Refining a nanobody against ribosomal protein L7/L12

The target is a protein annotated as 50S ribosomal protein L7/L12, from bacteria of the candidate phyla. Its sequence, possibly a single domain, is: MSEKELLVNLVESIEAAKSSLKAAEKWAQKLSEKMGIPSSKVEQLAQEKSLENYNDADEPRVIEGVFDGQNMIDGTGSTYPVPANYASKSKLVEGDRLKLNIADNGAFIYKQIELIPRTLIVGNLVLEGSQYQVLADNKVYNVLYASVTFYRAQVGDQVTVIVPEGGKSKYAAIENVIPQSHSETEF

The binder is a nanobody, and it starts as: EVQLVESGGGLVQPGGSLRLSCAASGRTFSRYDMGWYRQAPGKGRELVAGIGPSGSPIGYADSVKGRFTISRDNAKNTLYLQMNSLRPEDTAVYYCAFHVMDPDSPTLEFIIYWGQGTLVTVSS

Folding the sequences together gives this model.
């Protein structure tokens, strides 16, 4: 089969797939009309979801990346959301390696592959503009807003935070809040 | 087998309000963290707000603080997002998300289950 014939066959297969997708959209349209939802909104939503699928670029189903303090970043620089509550509860540290598996139903399945060596330091929680930070050993570390609320930390509290061994990070993970001397926490 | 169904999206003028709802089934709703995410055209999906099992802790993206309110009704297995003072940059598909994590699991898996999404368009 010539290269021209292969190209024509490929294009024809692509157009057949597009036609099948359009038929499915029409069936969804008919259902939405039966449900009382405007069909134009359903069609727009279907087109937006198809763009979100990342299928316009060759997106792999299994992705490895590095936690940057807020998200996972893969080797191409693409970012993937890491829920702040997960990062806070798991005490993820900048540099930790994660694996993301995108299941057939679209679910994101994260696993921790390799946790970097880490150390504990003590600092004071501050708020600079809208960014929570911990001041420790003449360094400033960002902390996740969700971690502050999860640990019920207040500006001015001493906190124990986890950082990469060697101290080269922008983010620190809150390990514990150290109560003030007159604020008894254990009775 | 979690199932999530979002509703309440639509077209709204700048400065307007919408309330999104998410009905959840398939697991005990009251045991899990949930969140709202959004994805604008050509952008990655981003966290908007998260909420713990009992209604706390709550966290918001900086871009929505003071305008959006996340809440949950565990008796109705429903997650809400009240969106006020809407701006054109809030235009996106909004996804309800159900977070499954077992810290005692030997695999330390974390799973985000997504709904189908509901489109919010903010335009005059």
């Amino acid at each position: 089969m010539s290269e021209k014939e292969l190209l024509v066959n490929l294009v024809e297969s692509i157009e057949a797939a597009k036609s099948s997708l359009k038929a499915a959209e029409k069936w969804a349209q008919k259902l939405s009309e039966k449900m009382g939802i405007p069909s134009s909104k359903v069609e727009q939503l279907a087109q937006e979801k198809s763009l979100e699928n990342y299928n316009d670029a060759d997106e792999p189903r299994v992705i490895e990346g590095v936690f940057d303090g807020q998200n996972m970043i893969d080797g191409t620089g693409s970012t993937y959301p890491v829920p702040a509550n997960y990062a806070s509860k798991s005490k993820l540290v900048e540099g930790d390696r994660l694996k993301l598996n995108i299941a057939d139903n679209g679910a994101f399945i994260y696993k921790q592959i390799e946790l970097i060596p880490r150390t504990l330091i003590v600092g004071n929680l501050v708020l600079e503009g809208s960014q929570y930070q911990v001041l420790a050993d003449n360094k400033v570390y960002n902390v996740l807003y969700a971690s502050v609320t999860f640990y019920r930390a207040q500006v001015g509290d001493q906190v124990t935070v986890i950082v990469p061994e060697g101290g080269k990070s922008k983010y620190a993970a809150i390990e514990n809040v150290i109560p003030q001397s007159h604020s008894e926490t254990e009775f | 087998e979690v199932q999530l169904v979002e509703s309440g999206g639509g077209l709204v003028q700048p400065g307007g309000s919408l309330r999104l709802s998410c009905a959840a089934s398939g697991r005990t709703f009251s045991r899990y963290d949930m969140g709202w995410y959004r994805q604008a055209p050509g952008k990655g999906r981003e966290l908007v707000a998260g909420i713990g099992p009992s209604g706390s802790p709550i966290g918001y993206a900086d871009s929505v603080k003071g305008r959006f309110t996340i809440s949950r009704d565990n008796a109705k297995n429903t997650l809400y997002l009240q969106m006020n003072s809407l701006r054109p940059e809030d235009t996106a598909v909004y996804y309800c998300a159900f977070h499954v994590m077992d810290p005692d699991s030997p695999t330390l898996e974390f799973i985000i289950y997504w709904g189908q999404g509901t489109l919010v368009t903010v335009s005059s």

Numbering runs sequentially along each chain, with no antibody scheme. The target's site includes a strand from Gly106 to Gln112, a loop carrying Pro81 and Pro83, a helix from Ala84 to Ser90, and a patch around Tyr145. The nanobody's third binding loop, CDR3, lies along the strand, while CDR2 faces the patch. All structures and binding changes here come from computer prediction, and none from experiment.

What happens if we change the binder's leucine 108 to lysine and isoleucine 112 to tyrosine, both in CDR3? Leu108 grazes target Tyr86, while Ile112 rests on target Pro83 and Phe108 and pairs with the latter's backbone. The result is a large predicted loss. The variant has no reliable placement, perhaps because tyrosine is too bulky here, though the lysine could also be responsible.

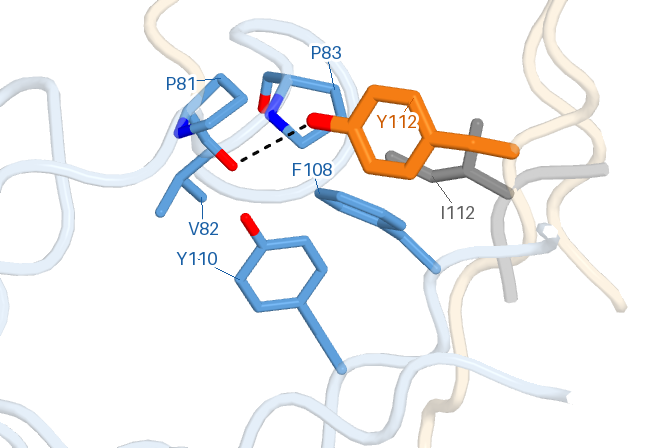
Isoleucine 112 to tyrosine near target Pro83 and Phe108, with the old side chain gray, the new one orange and the target blue. The close-ups each come from a single predicted structure, whose polar contacts are dashed; the text goes by what most predictions agree on, which may be fewer bonds.

How does CDR2 take serine 56 to arginine with proline 57 to isoleucine? Ser56 has no lasting partner, and Pro57 leans on target Phe150. This is a predicted gain, and the pair enters the running best. The binder shifts: Arg56 lies against target Thr149 and Arg152, despite the like charge, and Ile57 brushes target Tyr145 and Thr149. The binder's Ile58 now meets target Asn85 and Ala146, so the benefit may come from reseating the loop.

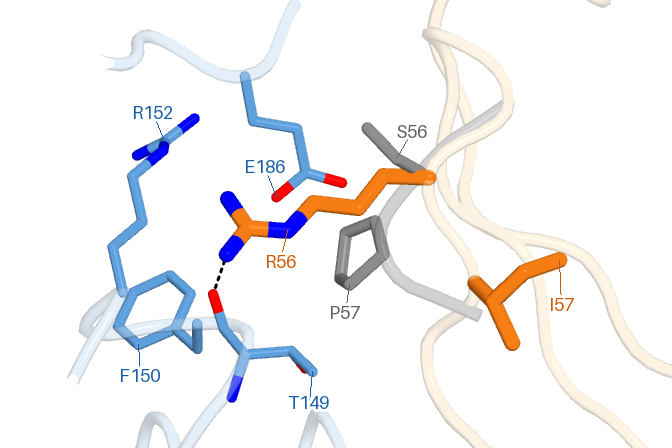
Serine 56 to arginine and proline 57 to isoleucine near target Thr149, Phe150 and Arg152, with the old binder overlaid on the new pose.

What about aspartate 33 to threonine, in CDR1, with arginine 56 to glycine? Asp33 hydrogen-bonds to target Asn85 and forms a salt bridge with target Lys89, while Arg56 touches target Thr149 and Arg152. A large predicted loss follows, leaving no dependable pose. Removing the charge pair or the long arginine side chain could each explain it.

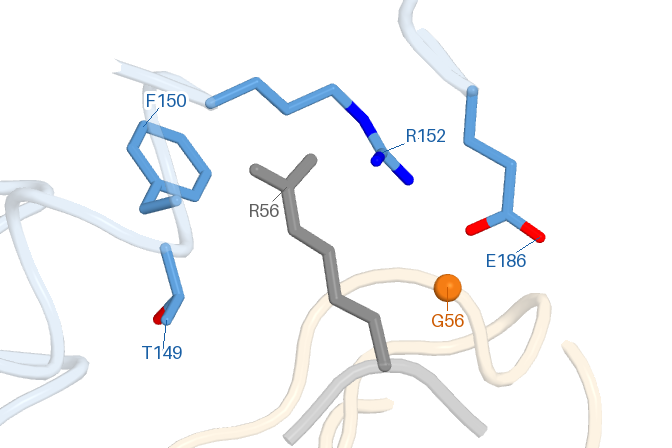
Arginine 56 to glycine beside target Thr149, Phe150 and Arg152.

Suppose we shorten two CDR3 side chains, leucine 108 to valine and glutamate 109 to aspartate? Leu108 skims target Tyr86 and Tyr110, and Glu109 lies against target Lys111. We get a predicted loss. Asp109 gains a salt bridge to that lysine, but the binder moves, Asp33 loses its hydrogen bond, and Ile58 slips off target Asn85 and Ala146. Those distant costs may outweigh the new bridge.

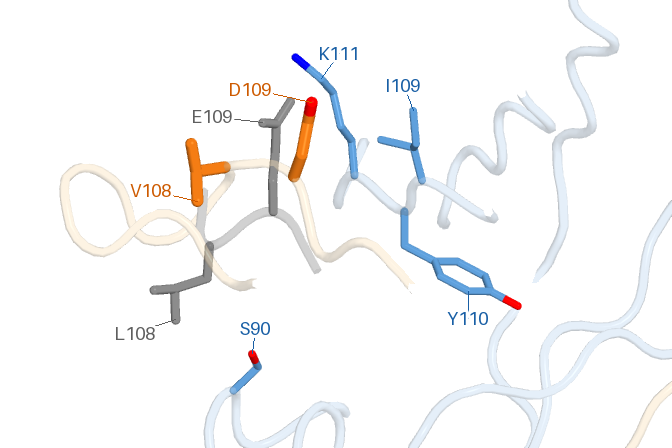
Glutamate 109 to aspartate and leucine 108 to valine near target Tyr110 and Lys111.

Where do phenylalanine 110 to leucine and isoleucine 112 to proline lead? The binder's Phe110 covers target Pro83 and Tyr86, and both old residues make backbone hydrogen bonds to the target strand. The predicted loss is large, and the binder cannot be placed with confidence. Proline lacks the amide hydrogen used in strand pairing, making it the likelier cause, although this round does not isolate it.

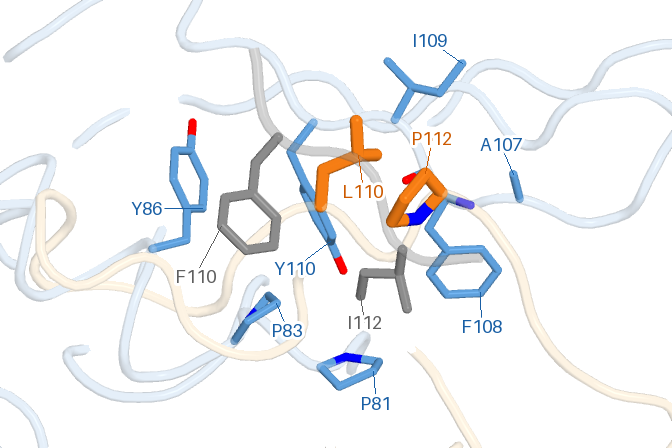
Phenylalanine 110 to leucine and isoleucine 112 to proline, overlaid on the earlier pose, near target Pro83, Tyr86 and Phe108.

What should we expect from leucine 108 to phenylalanine with tyrosine 113 to arginine? Leu108 lightly touches target Tyr86 and Tyr110, and Tyr113, in CDR3, sits on target Ala107. The answer is a predicted loss. The new phenylalanine's backbone hydrogen-bonds to target Tyr86, but Arg113 only grazes target Asn105 and Ala107, suggesting that a ring covers this spot better.

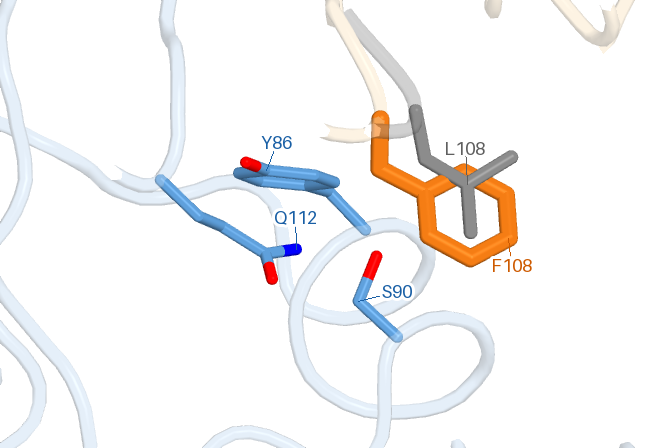
Leucine 108 to phenylalanine near target Tyr86, Ser90 and Gln112.

And serine 54 to arginine with tyrosine 113 to alanine? Ser54, in CDR2, has no stable contact, while Tyr113 covers target Ala107. This gives a predicted loss. In the shifted pose Arg54 finds no partner and Ala113 hardly reaches target Ala107, so the missing ring is again a plausible cause.

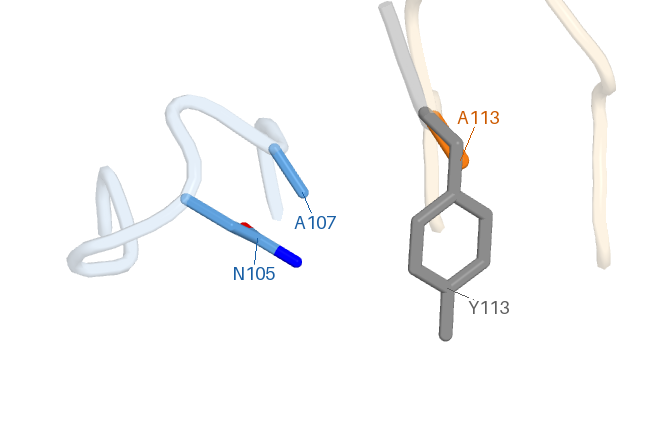
Tyrosine 113 to alanine beside target Asn105 and Ala107.

What if glutamate 109 to aspartate comes with phenylalanine 110 to valine? Glu109 touches target Lys111, and Phe110 lies over target Pro83 and Tyr86. Together they bring a predicted gain and join the running best. The pose adjusts, Asp109 forms a salt bridge with target Lys111, and Val110 keeps the old contacts while also nestling against target Tyr110. The backbone of binder Leu108 now bonds to target Tyr86. Valine's preference for strands may help, and since the same aspartate appeared in a loss, context seems to matter.

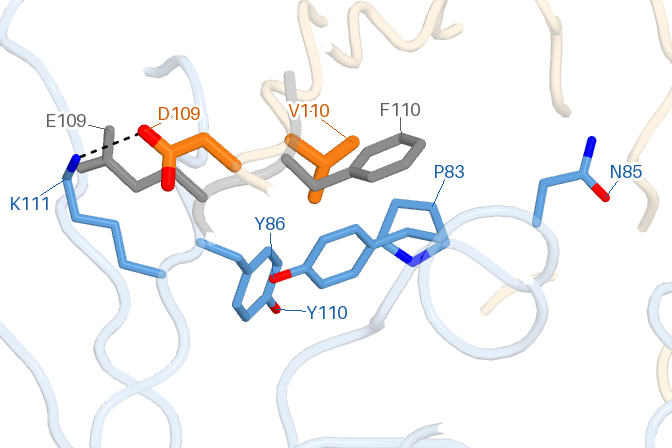
Phenylalanine 110 to valine and glutamate 109 to aspartate near target Pro83, Tyr86, Tyr110 and Lys111.

How do arginine 56 to tryptophan and isoleucine 58 to arginine fare in CDR2? Arg56 now just brushes target Thr149 and Phe150, while Ile58 rests on target Asn85 and Ala146. They produce a predicted loss. Trp56 makes only glancing contact, and Arg58 holds target Ala146 but not Asn85. The shift also takes the binder's framework Arg45 off target Pro81, so the larger side chains may seat the nanobody less well.

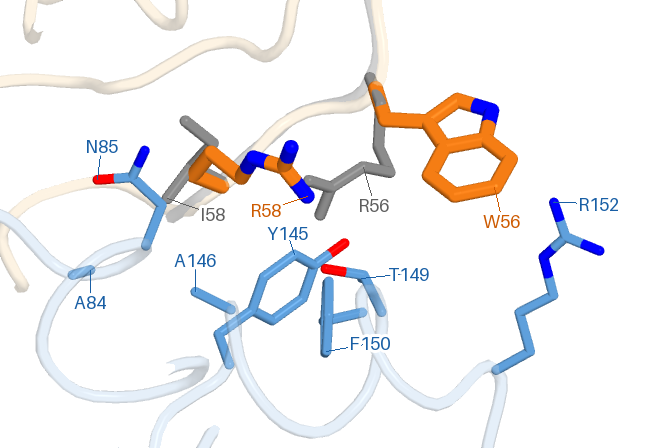
Isoleucine 58 to arginine and arginine 56 to tryptophan near target Asn85, Ala146, Thr149 and Arg152.

What comes of isoleucine 58 to leucine with isoleucine 112 to tryptophan? The first isoleucine meets target Asn85 and Ala146, the second target Pro83 and Phe108. We see a large predicted loss, with no trustworthy pose. As with tyrosine, a big ring may fit poorly at position 112, though the leucine may contribute.

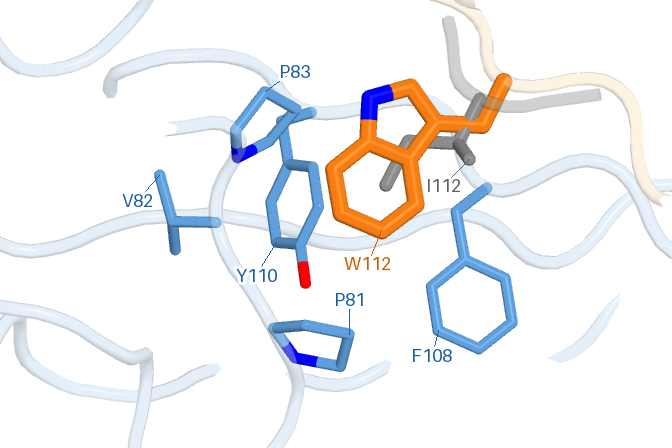
Isoleucine 112 to tryptophan, overlaid on the earlier pose, near target Pro83, Phe108 and Tyr110.

What about aspartate 33 to threonine with isoleucine 111 to valine? Asp33 hydrogen-bonds to target Asn85, and Ile111, in CDR3, lies against target Ile109. The outcome is a large predicted loss. The pose moves, yet both contacts survive, so they do not explain it. Thr33 has now appeared in two large losses, which casts suspicion on it without proof.

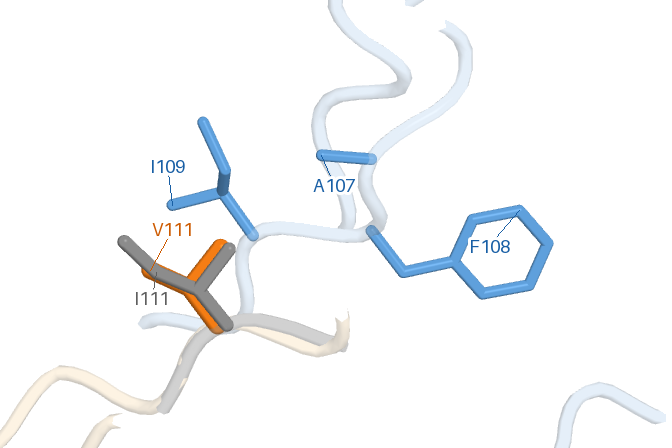
Isoleucine 111 to valine beside target Ala107, Phe108 and Ile109.

Suppose we take isoleucine 58 to threonine and isoleucine 112 to leucine? The old side chains sit on target Asn85 and Ala146, and on target Pro83 and Phe108, respectively. A large predicted loss results, and no convincing complex forms. Leucine matches isoleucine in size, so shape may matter at position 112, unless the polar threonine at 58 is to blame.

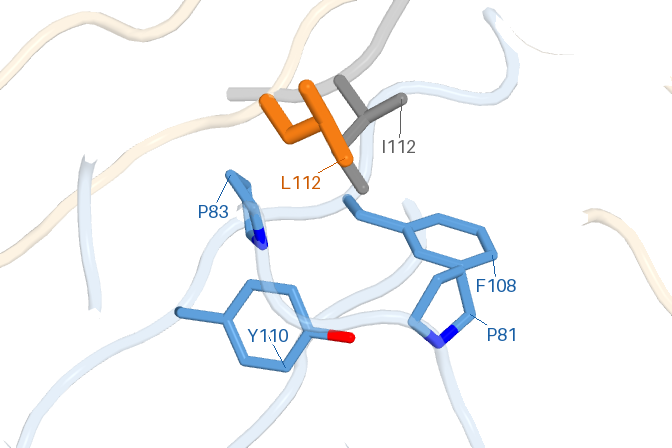
Isoleucine 112 to leucine near target Pro83, Phe108 and Tyr110.

How does CDR3 respond to aspartate 109 to serine with valine 110 to isoleucine? Asp109 pairs with target Lys111, and Val110 touches target Pro83, Tyr86 and Tyr110. Predicted binding is about unchanged, so the running best stays. Ile110 keeps valine's contacts. The salt bridge and the framework Arg45 contact go, but binder Leu108 gains a backbone bond with target Gln112, which may compensate.

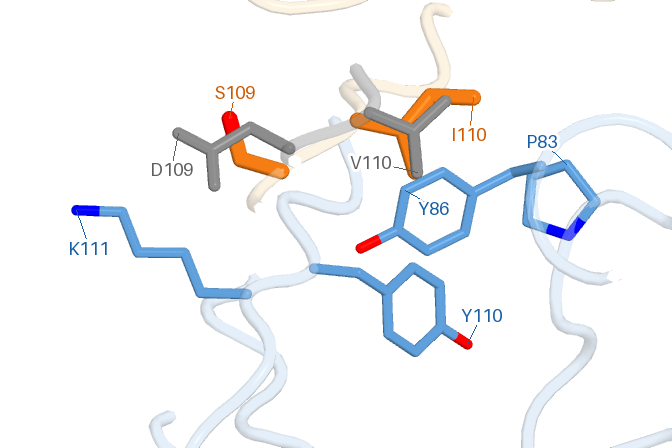
Valine 110 to isoleucine and aspartate 109 to serine near target Pro83, Tyr86, Tyr110 and Lys111.

What follows from arginine 56 to lysine with threonine 107 to alanine? Arg56 skims target Thr149 and Phe150, and Thr107, in CDR3, skims target Tyr86, Lys111 and Gln112. The prediction is roughly level, and neither substitution is kept. Ala107 settles against target Tyr86 and Lys89, its backbone bonding to target Ser90 and Gln112. Lys56 sits near the like charge of target Arg152 without nestling against it, so the effects may cancel.

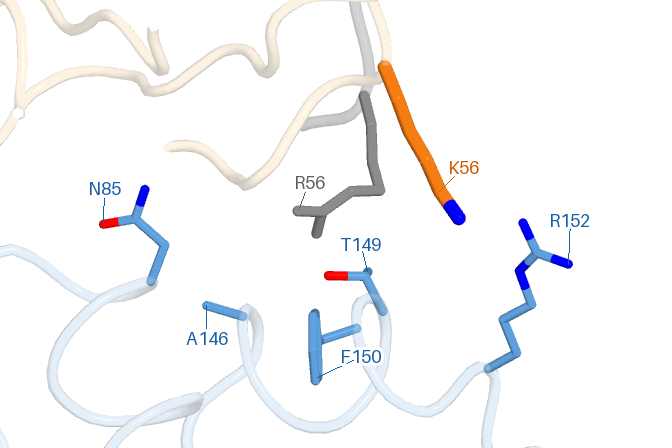
Arginine 56 to lysine near target Thr149, Phe150 and Arg152.

And aspartate 102 to valine with serine 105 to glycine? Neither of these CDR3 residues holds a contact with the target. The pair yields a predicted gain and is carried forward. The new residues have no steady partners either, but the binder's Asp104 gains a salt bridge to target Lys111, its Thr107 meets target Gln112, and its Leu108 rests on target Tyr86, while its Arg45 leaves target Pro81. The substitutions probably act indirectly, through the loop's shape.

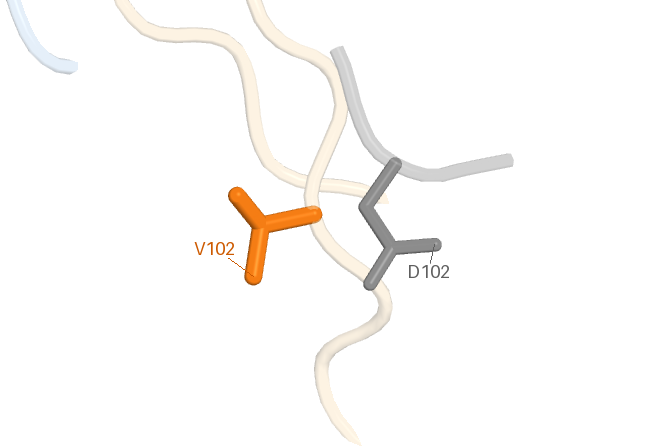
Aspartate 102 to valine, with no target residue close enough to draw.

That design is the best overall, a large predicted gain over the start with a confidently modelled interface. It carries Arg56, Ile57, Val102, Gly105, Asp109 and Val110: EVQLVESGGGLVQPGGSLRLSCAASGRTFSRYDMGWYRQAPGKGRELVAGIGPSGRIIGYADSVKGRFTISRDNAKNTLYLQMNSLRPEDTAVYYCAFHVMVPDGPTLDVIIYWGQGTLVTVSS

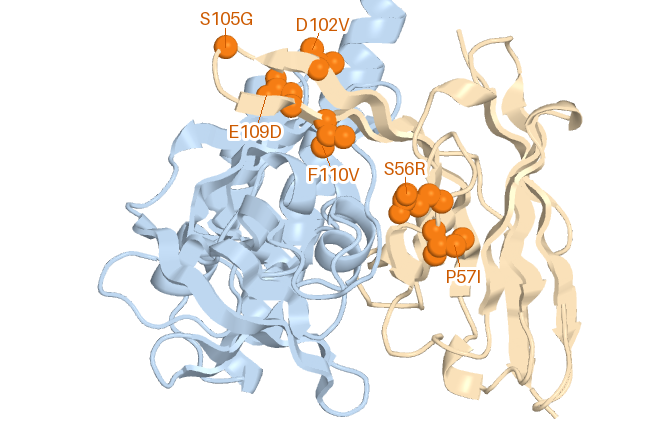
The final complex, with the target pale blue, the binder pale orange and side chains that differ from the start as orange spheres.

So what does this target want? The predictions favor a CDR3 that pairs its backbone with target Phe108 and Tyr110 and lays branched hydrophobic side chains over target Pro83: valine or isoleucine at binder position 110, and isoleucine at 112. Beside them, they favor Ile111 on target Ile109 and Tyr113 on target Ala107. Acidic residues at binder positions 104 and 109 meet target Lys111, though the charge at 109 appears dispensable, and Val102 with Gly105 seems to help position the loop. Elsewhere they favor Asp33 at target Asn85, Ile58 against target Asn85 and Ala146, and Arg56 with Ile57 by target Thr149.

Because substitutions always come in pairs here, each preference is an inference. With that caution, the predictions argue most against replacing the binder's Ile112 or putting threonine at 33, and also against giving up its Ile58, Leu108 or Tyr113.